The target is a ribosomal protein L7/L12 C-terminal domain-containing protein from Burkholderia ubonensis, possibly just one domain of it: MRALRRYTDCFNHNRTQIMEKMTSEQRRARILELQTELNRLRAEELIELGTEVDYKLVMSECRELVQKGDRVKAVNHYRLKTGSGLREAYDVMQQFA

The starting design is a 93-residue minibinder: MSERERLYRAAFAGLGVDPDRIDEAVRLMERDDMEEVRDLVADSKEADGDPELGEVALEIMRENVRDFLAAIDEGDEERADELLEAQLRRLDQ

Backbone model:
């Protein structure tokens, strides 16, 4: 567990909010927006770089997951690594059942 | 913002939930209103209105959250980061 460092002092609450232009809720919402945009940009970058999917390795990893009883994890792993849709990944993993 | 909330938002985005509905989805999760979450997930791009795929998608999300929280509890920050990044790295359109 990380030790939390607190600089909090409710005494300065109003000044801090004014200087930052954001409440705690607004800051968290902004972080989510930035994280979502980052994910989109990274996906575009991987496509632009022409990253090839090593289907043999991915299938081997998914087969291990299915053999361990983790078929849902195998479905998710396949779709994340290959970029396929959920239906395609679901159908592919059913072949290992 | 809690790490759990970050994971939920990333997971909904990765399922292709309309960005305008992600705030609603997180609020439903916070209320533990799983019937409405299930309906929302079934309408996502990944589930394409198919209830069976919606259930698979929801189970994927539940397992990812469970694995993330377990990694945090064990202090395995590398695994926790990998789990979160995998959700953020979804390559679909």
């Amino acid at each position: 567990m990380r030790a939390l460092r607190r600089y909090t002092d409710c005494f300065n609450h109003n000044r801090t909010q004014i200087m930052e232009k954001m409440t705690s809720e607004q800051r968290r919402a902004r972080i989510l927006e930035l994280q979502t945009e980052l994910n989109r940009l990274r996906a575009e970058e991987l496509i632009e770089l022409g990253t090839e999917v090593d289907y043999k390795l991915v299938m081997s990893e998914c087969r291990e997951l299915v053999q361990k009883g983790d078929r849902v994890k195998a479905v998710n792993h396949y779709r994340l690594k290959t970029g396929s849709g959920l239906r395609e990944a679901y159908d592919v993993m059913q072949q290992f059942a | 913002m809690s790490e759990r909330e970050r994971l939920y938002r990333a997971a909904f985005a990765g399922l292709g939930v309309d960005p305008d509905r992600i705030d609603e989805a997180v609020r439903l999760m916070e209320r533990d209103d799983m019937e409405e979450v299930r309906d929302l997930v079934a309408d996502s791009k990944e589930a394409d209105g198919d209830p069976e795929l919606g259930e698979v998608a929801l189970e994927i999300m539940r397992e990812n959250v469970r694995d993330f929280l377990a990694a945090i509890d064990e202090g395995d920050e590398e695994r926790a980061d990998e789990l979160l990044e995998a959700q953020l790295r979804r390559l679909d359109q």

The site lies mainly on the target's helices and loop between R71 and Y90, a mixture of basic, polar and hydrophobic side chains. Every structure and binding effect here is a computed prediction, not an experimental finding.

Each step mutates the incumbent, the best binder so far, and only an improvement is carried forward. The first incumbent is the starting design, which has no reliable position on the target.

## Step 1: positions 46 and 60

Binder E46 sits in a loop and I60 in helix 4, neither with known contacts. Would E46→G/I60→F hurt how this binder sticks to the target?

Yes, it is predicted to hurt. The variant also lacks a reliable position, so contacts cannot say whether the flexible glycine or the bulky ring is responsible.

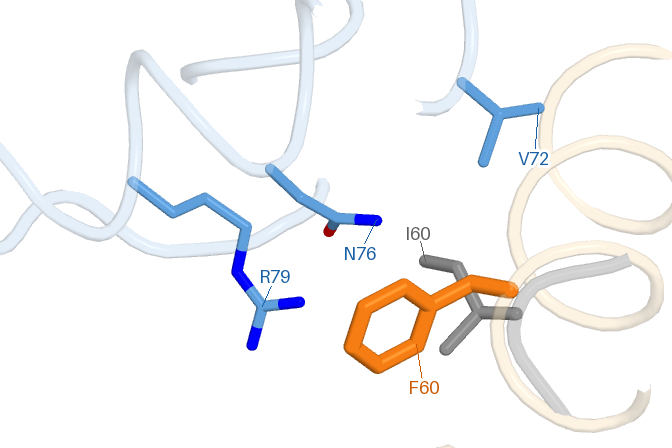
I60→F overlaid near target V72, N76 and R79, with the old side chain gray, the new one orange and target residues blue. Each close-up shows one of several predicted models, with close polar atoms joined by dashes; the text follows the consensus of the predictions, so the two can differ.

## Step 2: position 60

Now I60→F comes alone. Ranking it against the incumbent, which is predicted to bind more strongly?

The incumbent has the stronger predicted binding. The ring is therefore unfavorable even with E46 intact. It may be the wrong shape for this spot, though there are no dependable contacts to confirm that.

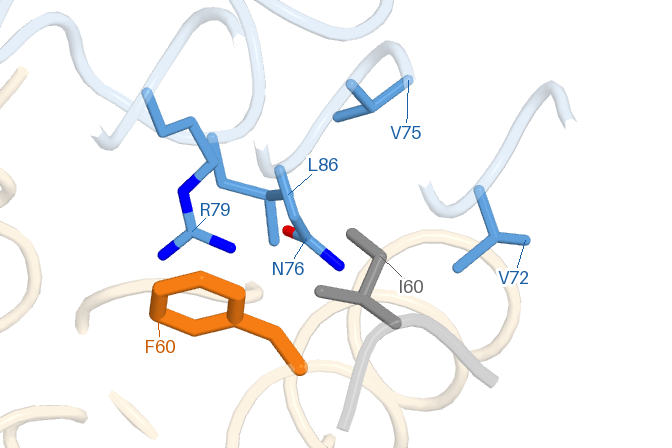
I60→F with target V72, V75, N76, R79 and L86.

## Step 3: positions 9, 50 and 67

R9→Q/D50→N/D67→L removes charges from helix 1, a loop and helix 4, all without established partners. Does it reduce how well the binder holds on?

Yes, the predicted hold is reduced. The binding mode remains uncertain and offers no explanation.

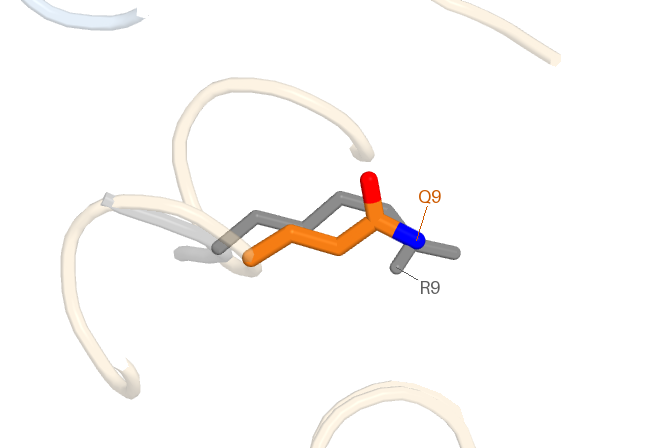
R9→Q overlaid, with no target residue close enough to draw.

## Step 4: positions 59 and 93

Binder E59 lies in helix 4 and Q93 ends the chain, again with no defined contacts. If you can only afford variants that improve predicted binding, does E59→A/Q93→R qualify?

It qualifies: predicted binding goes up, and this becomes the incumbent. The binder now has a defined position, with A59 against target V72 and R93 against target G83. Alanine plausibly suits a hydrophobic neighbor better than glutamate does, but the gain belongs to the pair.

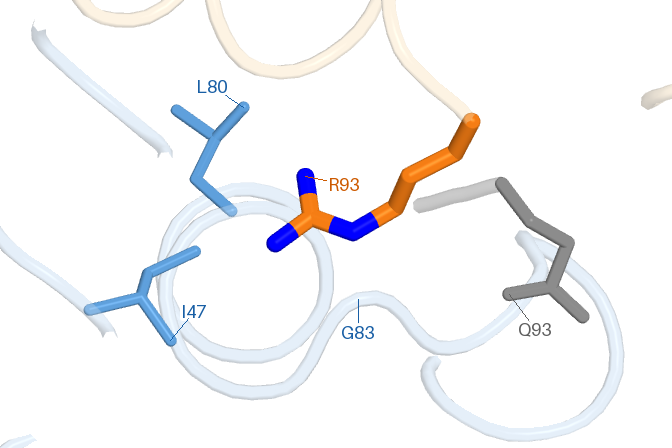
Q93→R with target I47, L80 and G83.

## Step 5: position 90

Binder R90, in helix 5, rests on target R79 and L80 and hydrogen-bonds to the backbone of target S84, although its positive charge is close to that of R79. Would R90→S hurt the binder's grip?

Yes, it is expected to weaken binding, and the position becomes uncertain. In this particular design, arginine's contacts may be worth more than its repulsion costs.

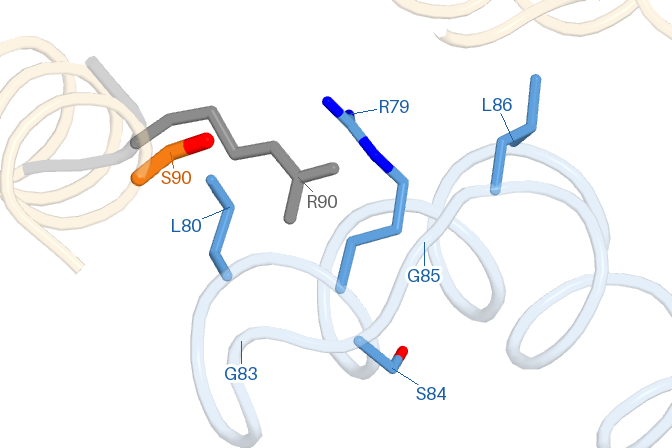
R90→S overlaid near target R79, L80 and G83 through L86.

## Step 6: position 93

Binder R93 lies against target G83. Would R93→E, a charge reversal, hurt how the binder sticks?

Yes, it is predicted to hurt, and the binder loses its defined placement. Arginine's longer reach may help, but a contact with glycine does not explain a charge preference.

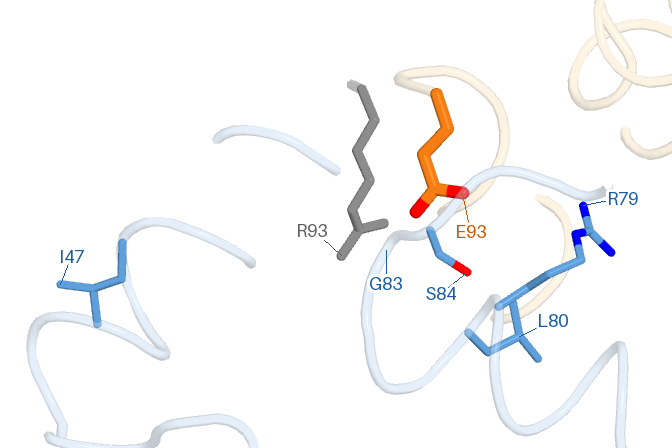
R93→E with target I47, R79, L80, G83 and S84.

## Step 7: positions 6, 89 and 90

Binder R6 in helix 1 and R89 in helix 5 have no lasting target contacts, while R90 meets target R79, L80 and S84. Which is expected to bind more strongly, R6→K/R89→G/R90→I or the incumbent?

The incumbent appears stronger in the prediction, and the variant cannot be placed reliably. Isoleucine cannot make arginine's side-chain hydrogen bond, and glycine tends to loosen helices, so either could contribute.

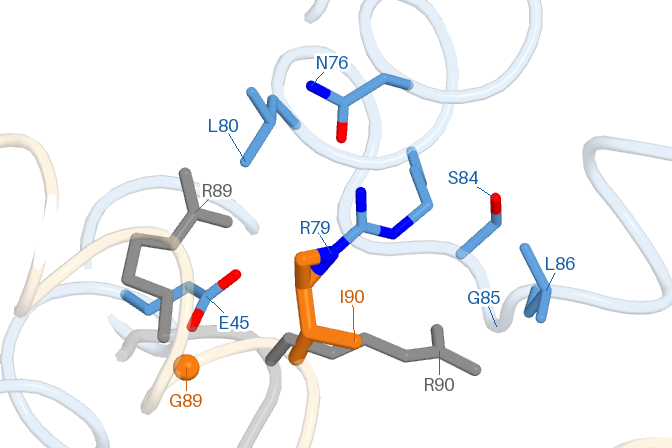
R89→G/R90→I with target E45, N76, R79, L80 and S84 through L86.

## Step 8: position 52

Binder E52, in helix 4, lies against target Y90 and hydrogen-bonds to it. Does E52→Y reduce the hold?

Yes, the modelled hold is reduced, and no clear binding mode survives. A carboxylate is a good partner for a tyrosine hydroxyl, and a bulky, neutral ring probably cannot reproduce that arrangement.

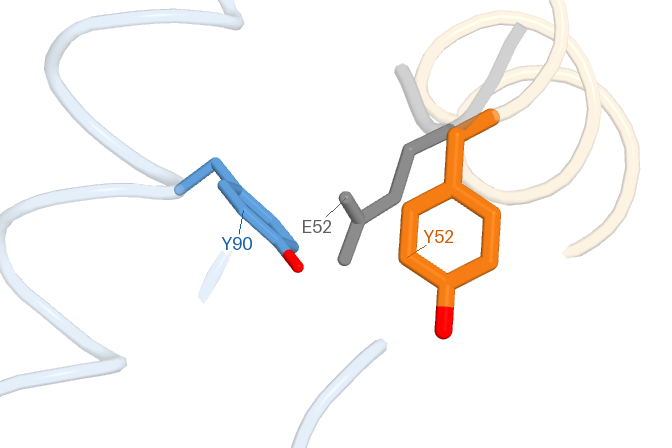
E52→Y overlaid beside target Y90.

## Step 9: positions 50, 63 and 90

The binder's loop residue D50 forms a salt bridge with target R87. E63, in helix 4, grazes target V72 and K73, and R90 meets target R79, L80 and S84. Does D50→S/E63→R/R90→L earn a place in a budget reserved for predicted improvements?

It doesn't: predicted binding falls sharply, and the placement is lost. Removing a salt bridge while adding positive charge near target K73 is a plausible cause, though the mutations cannot be separated.

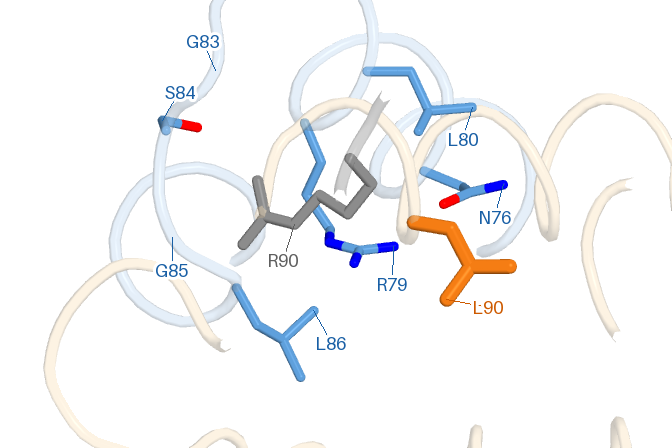
R90→L overlaid near target N76, R79, L80 and G83 through L86.

## Step 10: positions 58, 64 and 87

In helix 4, binder L58 has no regular partner and N64 hydrogen-bonds to target N76. Binder Q87, in helix 5, brushes target N76 and L80. Would L58→I/N64→S/Q87→F hurt the grip?

Yes, the computed grip weakens, leaving the position in doubt. Serine may be too short to reach target N76, or phenylalanine too bulky beside it.

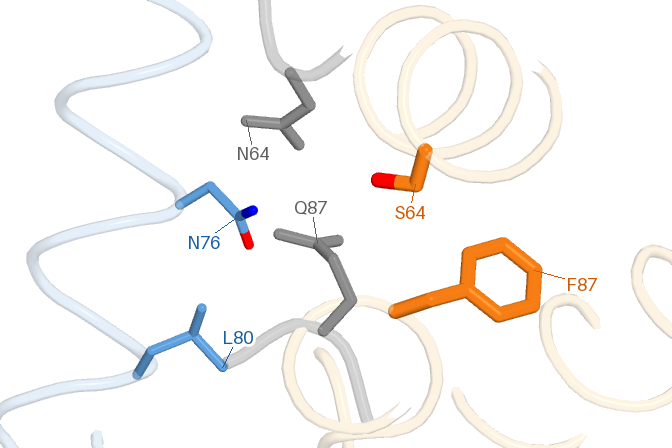
N64→S/Q87→F with target N76 and L80.

## Step 11: positions 6, 15 and 63

In helix 1, binder R6 has no persistent contact and L15 just reaches target R79. Binder E63 grazes target V72 and K73. Would R6→Y/L15→K/E63→N hurt how the binder sticks?

Yes, it is predicted to hurt a great deal, with no dependable placement left. Adding a lysine near target R79 and removing an acid near target K73 may both worsen the charge match.

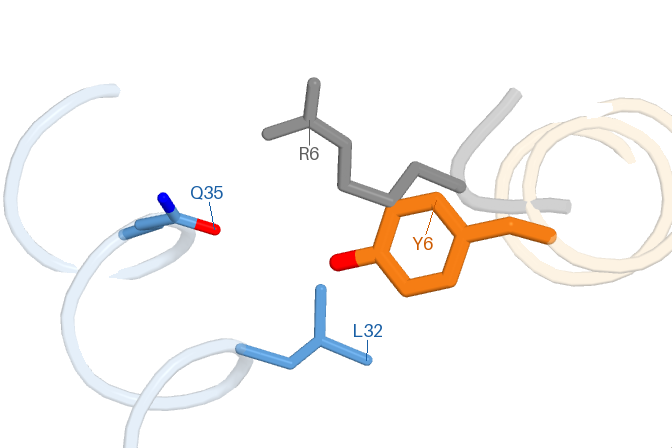
R6→Y overlaid near target L32 and Q35.

## Step 12: positions 1, 57 and 89

Binder M1, at the chain's start, and R89 make no consistent contact, while A57 in helix 4 lightly touches target L86. How does M1→L/A57→S/R89→Q rank against the incumbent?

The incumbent is predicted to be far stronger, and the variant has no settled position. Such sparse contacts do not explain so large a loss.

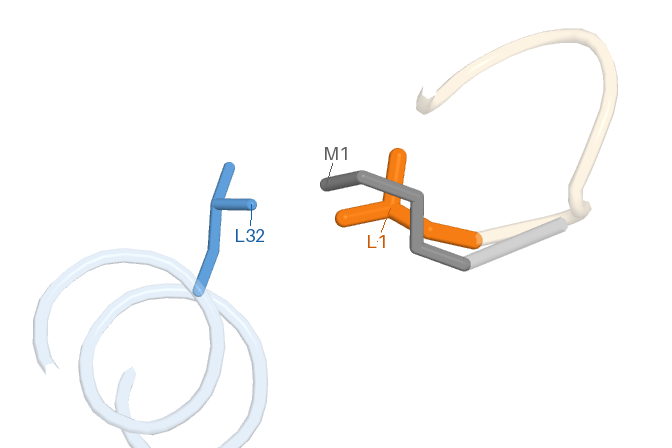
M1→L overlaid near target L32.

## Step 13: position 15

Binder L15 makes only glancing contact with target R79. Does L15→E reduce the hold?

No, the predicted hold becomes firmer, giving a new incumbent. E15 forms a salt bridge with target R79, which likely helps in this arrangement. The binder also shifts: its R66 no longer sits near the like-charged target K73, and its R90 loses the hydrogen bond to target S84. The salt bridge may therefore be only part of the gain.

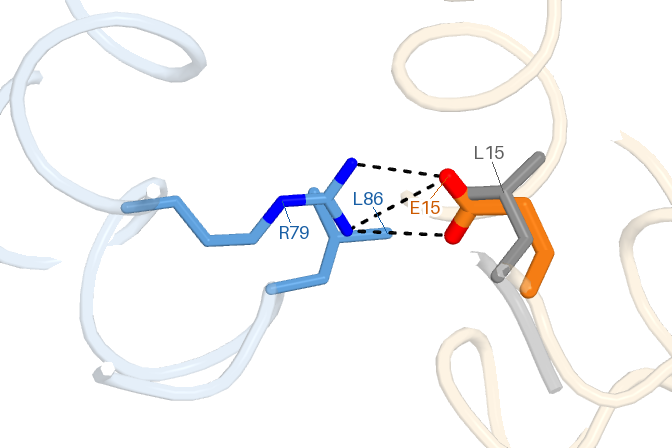
L15→E with target R79 and L86.

## Step 14: positions 46, 52 and 57

Binder E46 now forms a salt bridge with target R79, lies against target L86 and hydrogen-bonds to its backbone. E52 still bonds to target Y90, and A57 skims target L86. If only improvements are worth making, does E46→H/E52→V/A57→M qualify?

It doesn't: computed binding drops steeply, and the placement becomes unreliable. Losing the polar bonds of both acids is a likely reason, and methionine could add crowding.

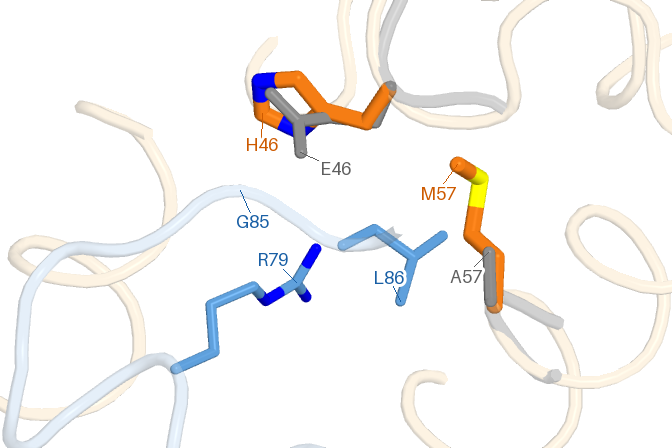
E46→H/A57→M overlaid near target R79, G85 and L86.

## Step 15: positions 11, 15 and 90

Binder A11, in helix 1, has no stable contact, E15 pairs with target R79, and R90 rests on target L80 close to R79's positive charge. Would A11→I/E15→L/R90→S hurt the grip?

No, it is predicted to improve it greatly, and the variant takes over as incumbent. The binder shifts again. I11 brushes target R79, the restored L15 nestles against target R79 and L86, and S90 keeps contact with target L80 without the repulsion. Binder E46 gives up its salt bridge to R79, but gains contact with target G85 and hydrogen bonding to the backbone of target R87.

This sequence differs from the rejected variant of step 5 only by A11→I, so isoleucine makes the difference when serine is at 90. Its light contact hardly explains that, although it may favor the new seating. A mutation's value can depend on what accompanies it.

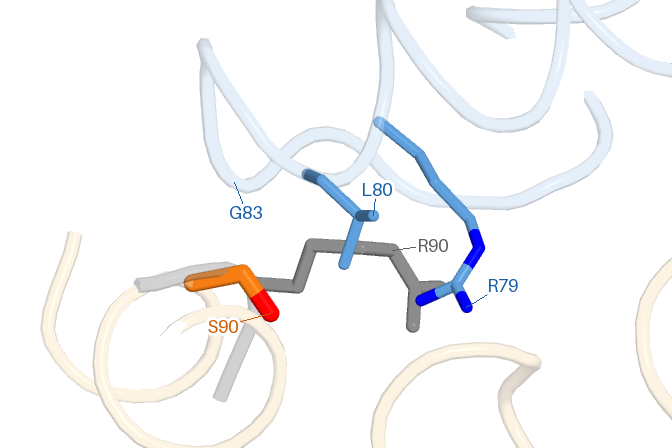
R90→S overlaid near target R79, L80 and G83.

## Step 16: positions 60 and 87

Binder I60 fits against target V75 and N76, and binder Q87 now hydrogen-bonds to target R79. Would I60→V/Q87→I hurt how the binder sticks?

Yes, a large loss is predicted, along with an uncertain position. Valine may leave a gap, and isoleucine's side chain cannot hydrogen-bond. Either could be responsible.

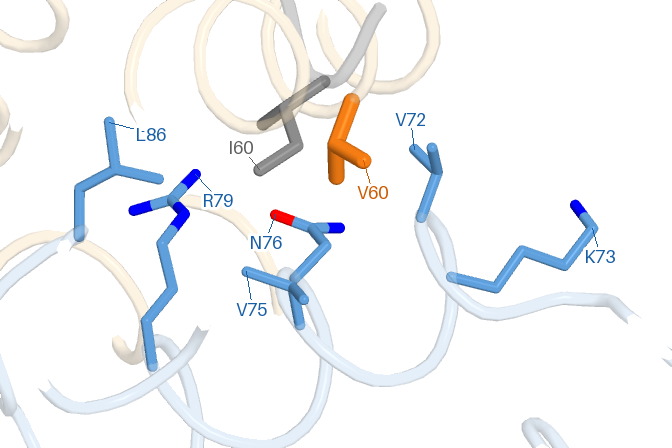
I60→V overlaid near target V72, K73, V75, N76, R79 and L86.

## Step 17: positions 59 and 66

In helix 4, binder A59 touches target V72 and R66 has no steady partner. Which is predicted to bind more strongly, A59→R/R66→G or the incumbent?

Neither: they look equivalent in the prediction, so the incumbent stays. R59 still touches target V72, perhaps through its hydrocarbon stem, and G66 remains uninvolved, while binder I60 loses contact with target V75. Position 59 apparently need not be small.

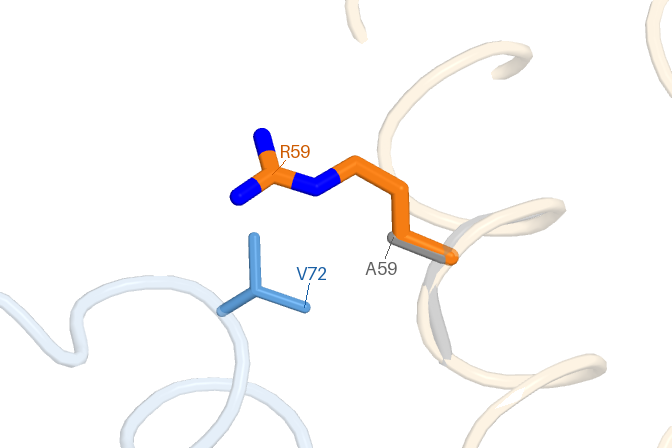
A59→R beside target V72.

## Step 18: positions 41, 59 and 66

Binder V41, in helix 3, grazes target L86, while A59 and R66 are as before. Does V41→L/A59→R/R66→G reduce the hold?

No, the predicted hold is about the same, and the incumbent is kept. L41 has no lasting contact and R59 stays against target V72. Binder L15 no longer rests on target L86, nor binder E63 on target K73, which suggests some tolerance at these edges.

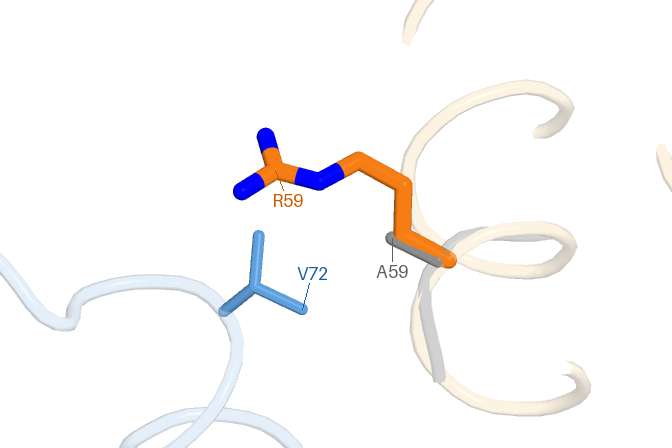
A59→R beside target V72.

## Step 19: positions 46 and 60

Binder E46 lies along target G85, L86 and R87, hydrogen-bonding to the backbone of L86 and R87. I60 fits against target V75 and N76. Does E46→K/I60→A deserve a budget meant only for improvements?

It doesn't: predicted binding falls heavily, and the binder no longer settles in place. Lysine cannot accept hydrogen bonds as a carboxylate does and brings positive charge toward target R87, while alanine probably leaves a cavity. Their separate costs are unknown.

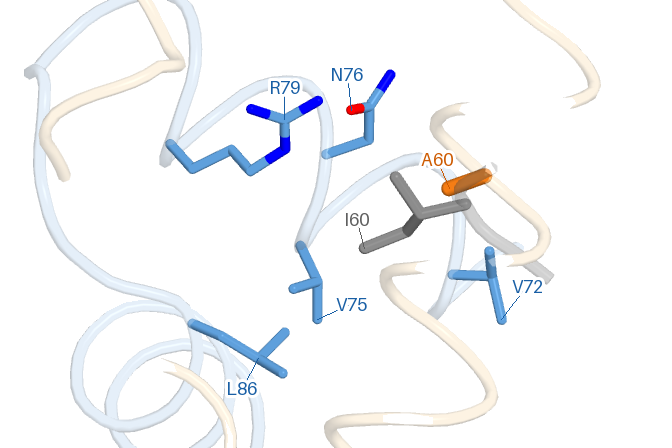
I60→A overlaid near target V72, V75, N76, R79 and L86.

## What the target wants

The best design comes from step 15 and carries A11→I/E59→A/R90→S/Q93→R. It has a confidently modelled interface and is predicted to bind far better than the start: MSERERLYRAIFAGLGVDPDRIDEAVRLMERDDMEEVRDLVADSKEADGDPELGEVALAIMRENVRDFLAAIDEGDEERADELLEAQLRSLDR

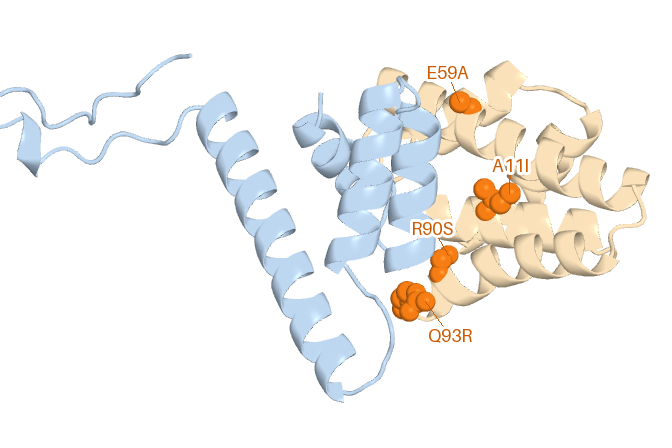
The final complex, with the target pale blue, the binder pale orange and side chains that differ from the start as orange spheres.

The predictions favor acids facing this basic surface. Binder D50 pairs with target R87, E52 with target R71 beside Y90, and E63 with target K73. Binder E46, helped by the backbone of A47, fastens a loop to the target backbone at L86 and R87. The amides of binder N64 and Q87 hydrogen-bond to target N76 and R79 respectively.

Between these polar anchors, the models favor medium-sized aliphatic side chains: binder I60 against target V75 and N76, L15 against target R79 and L86, L53 against target L86, R87 and Y90, and V56 against target Y90. They prefer S90 beside target L80 when I11 accompanies it. At the tail they favor R93, which lies against target V53, T82 and G83 and bonds to the backbone of target K81. Binder positions 41, 59 and 66 look more forgiving.

Predictions for single mutations argue against aromatic rings at binder positions 52 and 60 and an acid at 93. Those for combined mutations suggest, less certainly, that you should avoid shrinking I60, removing the interface acids or amides, or placing new positive charge opposite target K73, R79 and R87.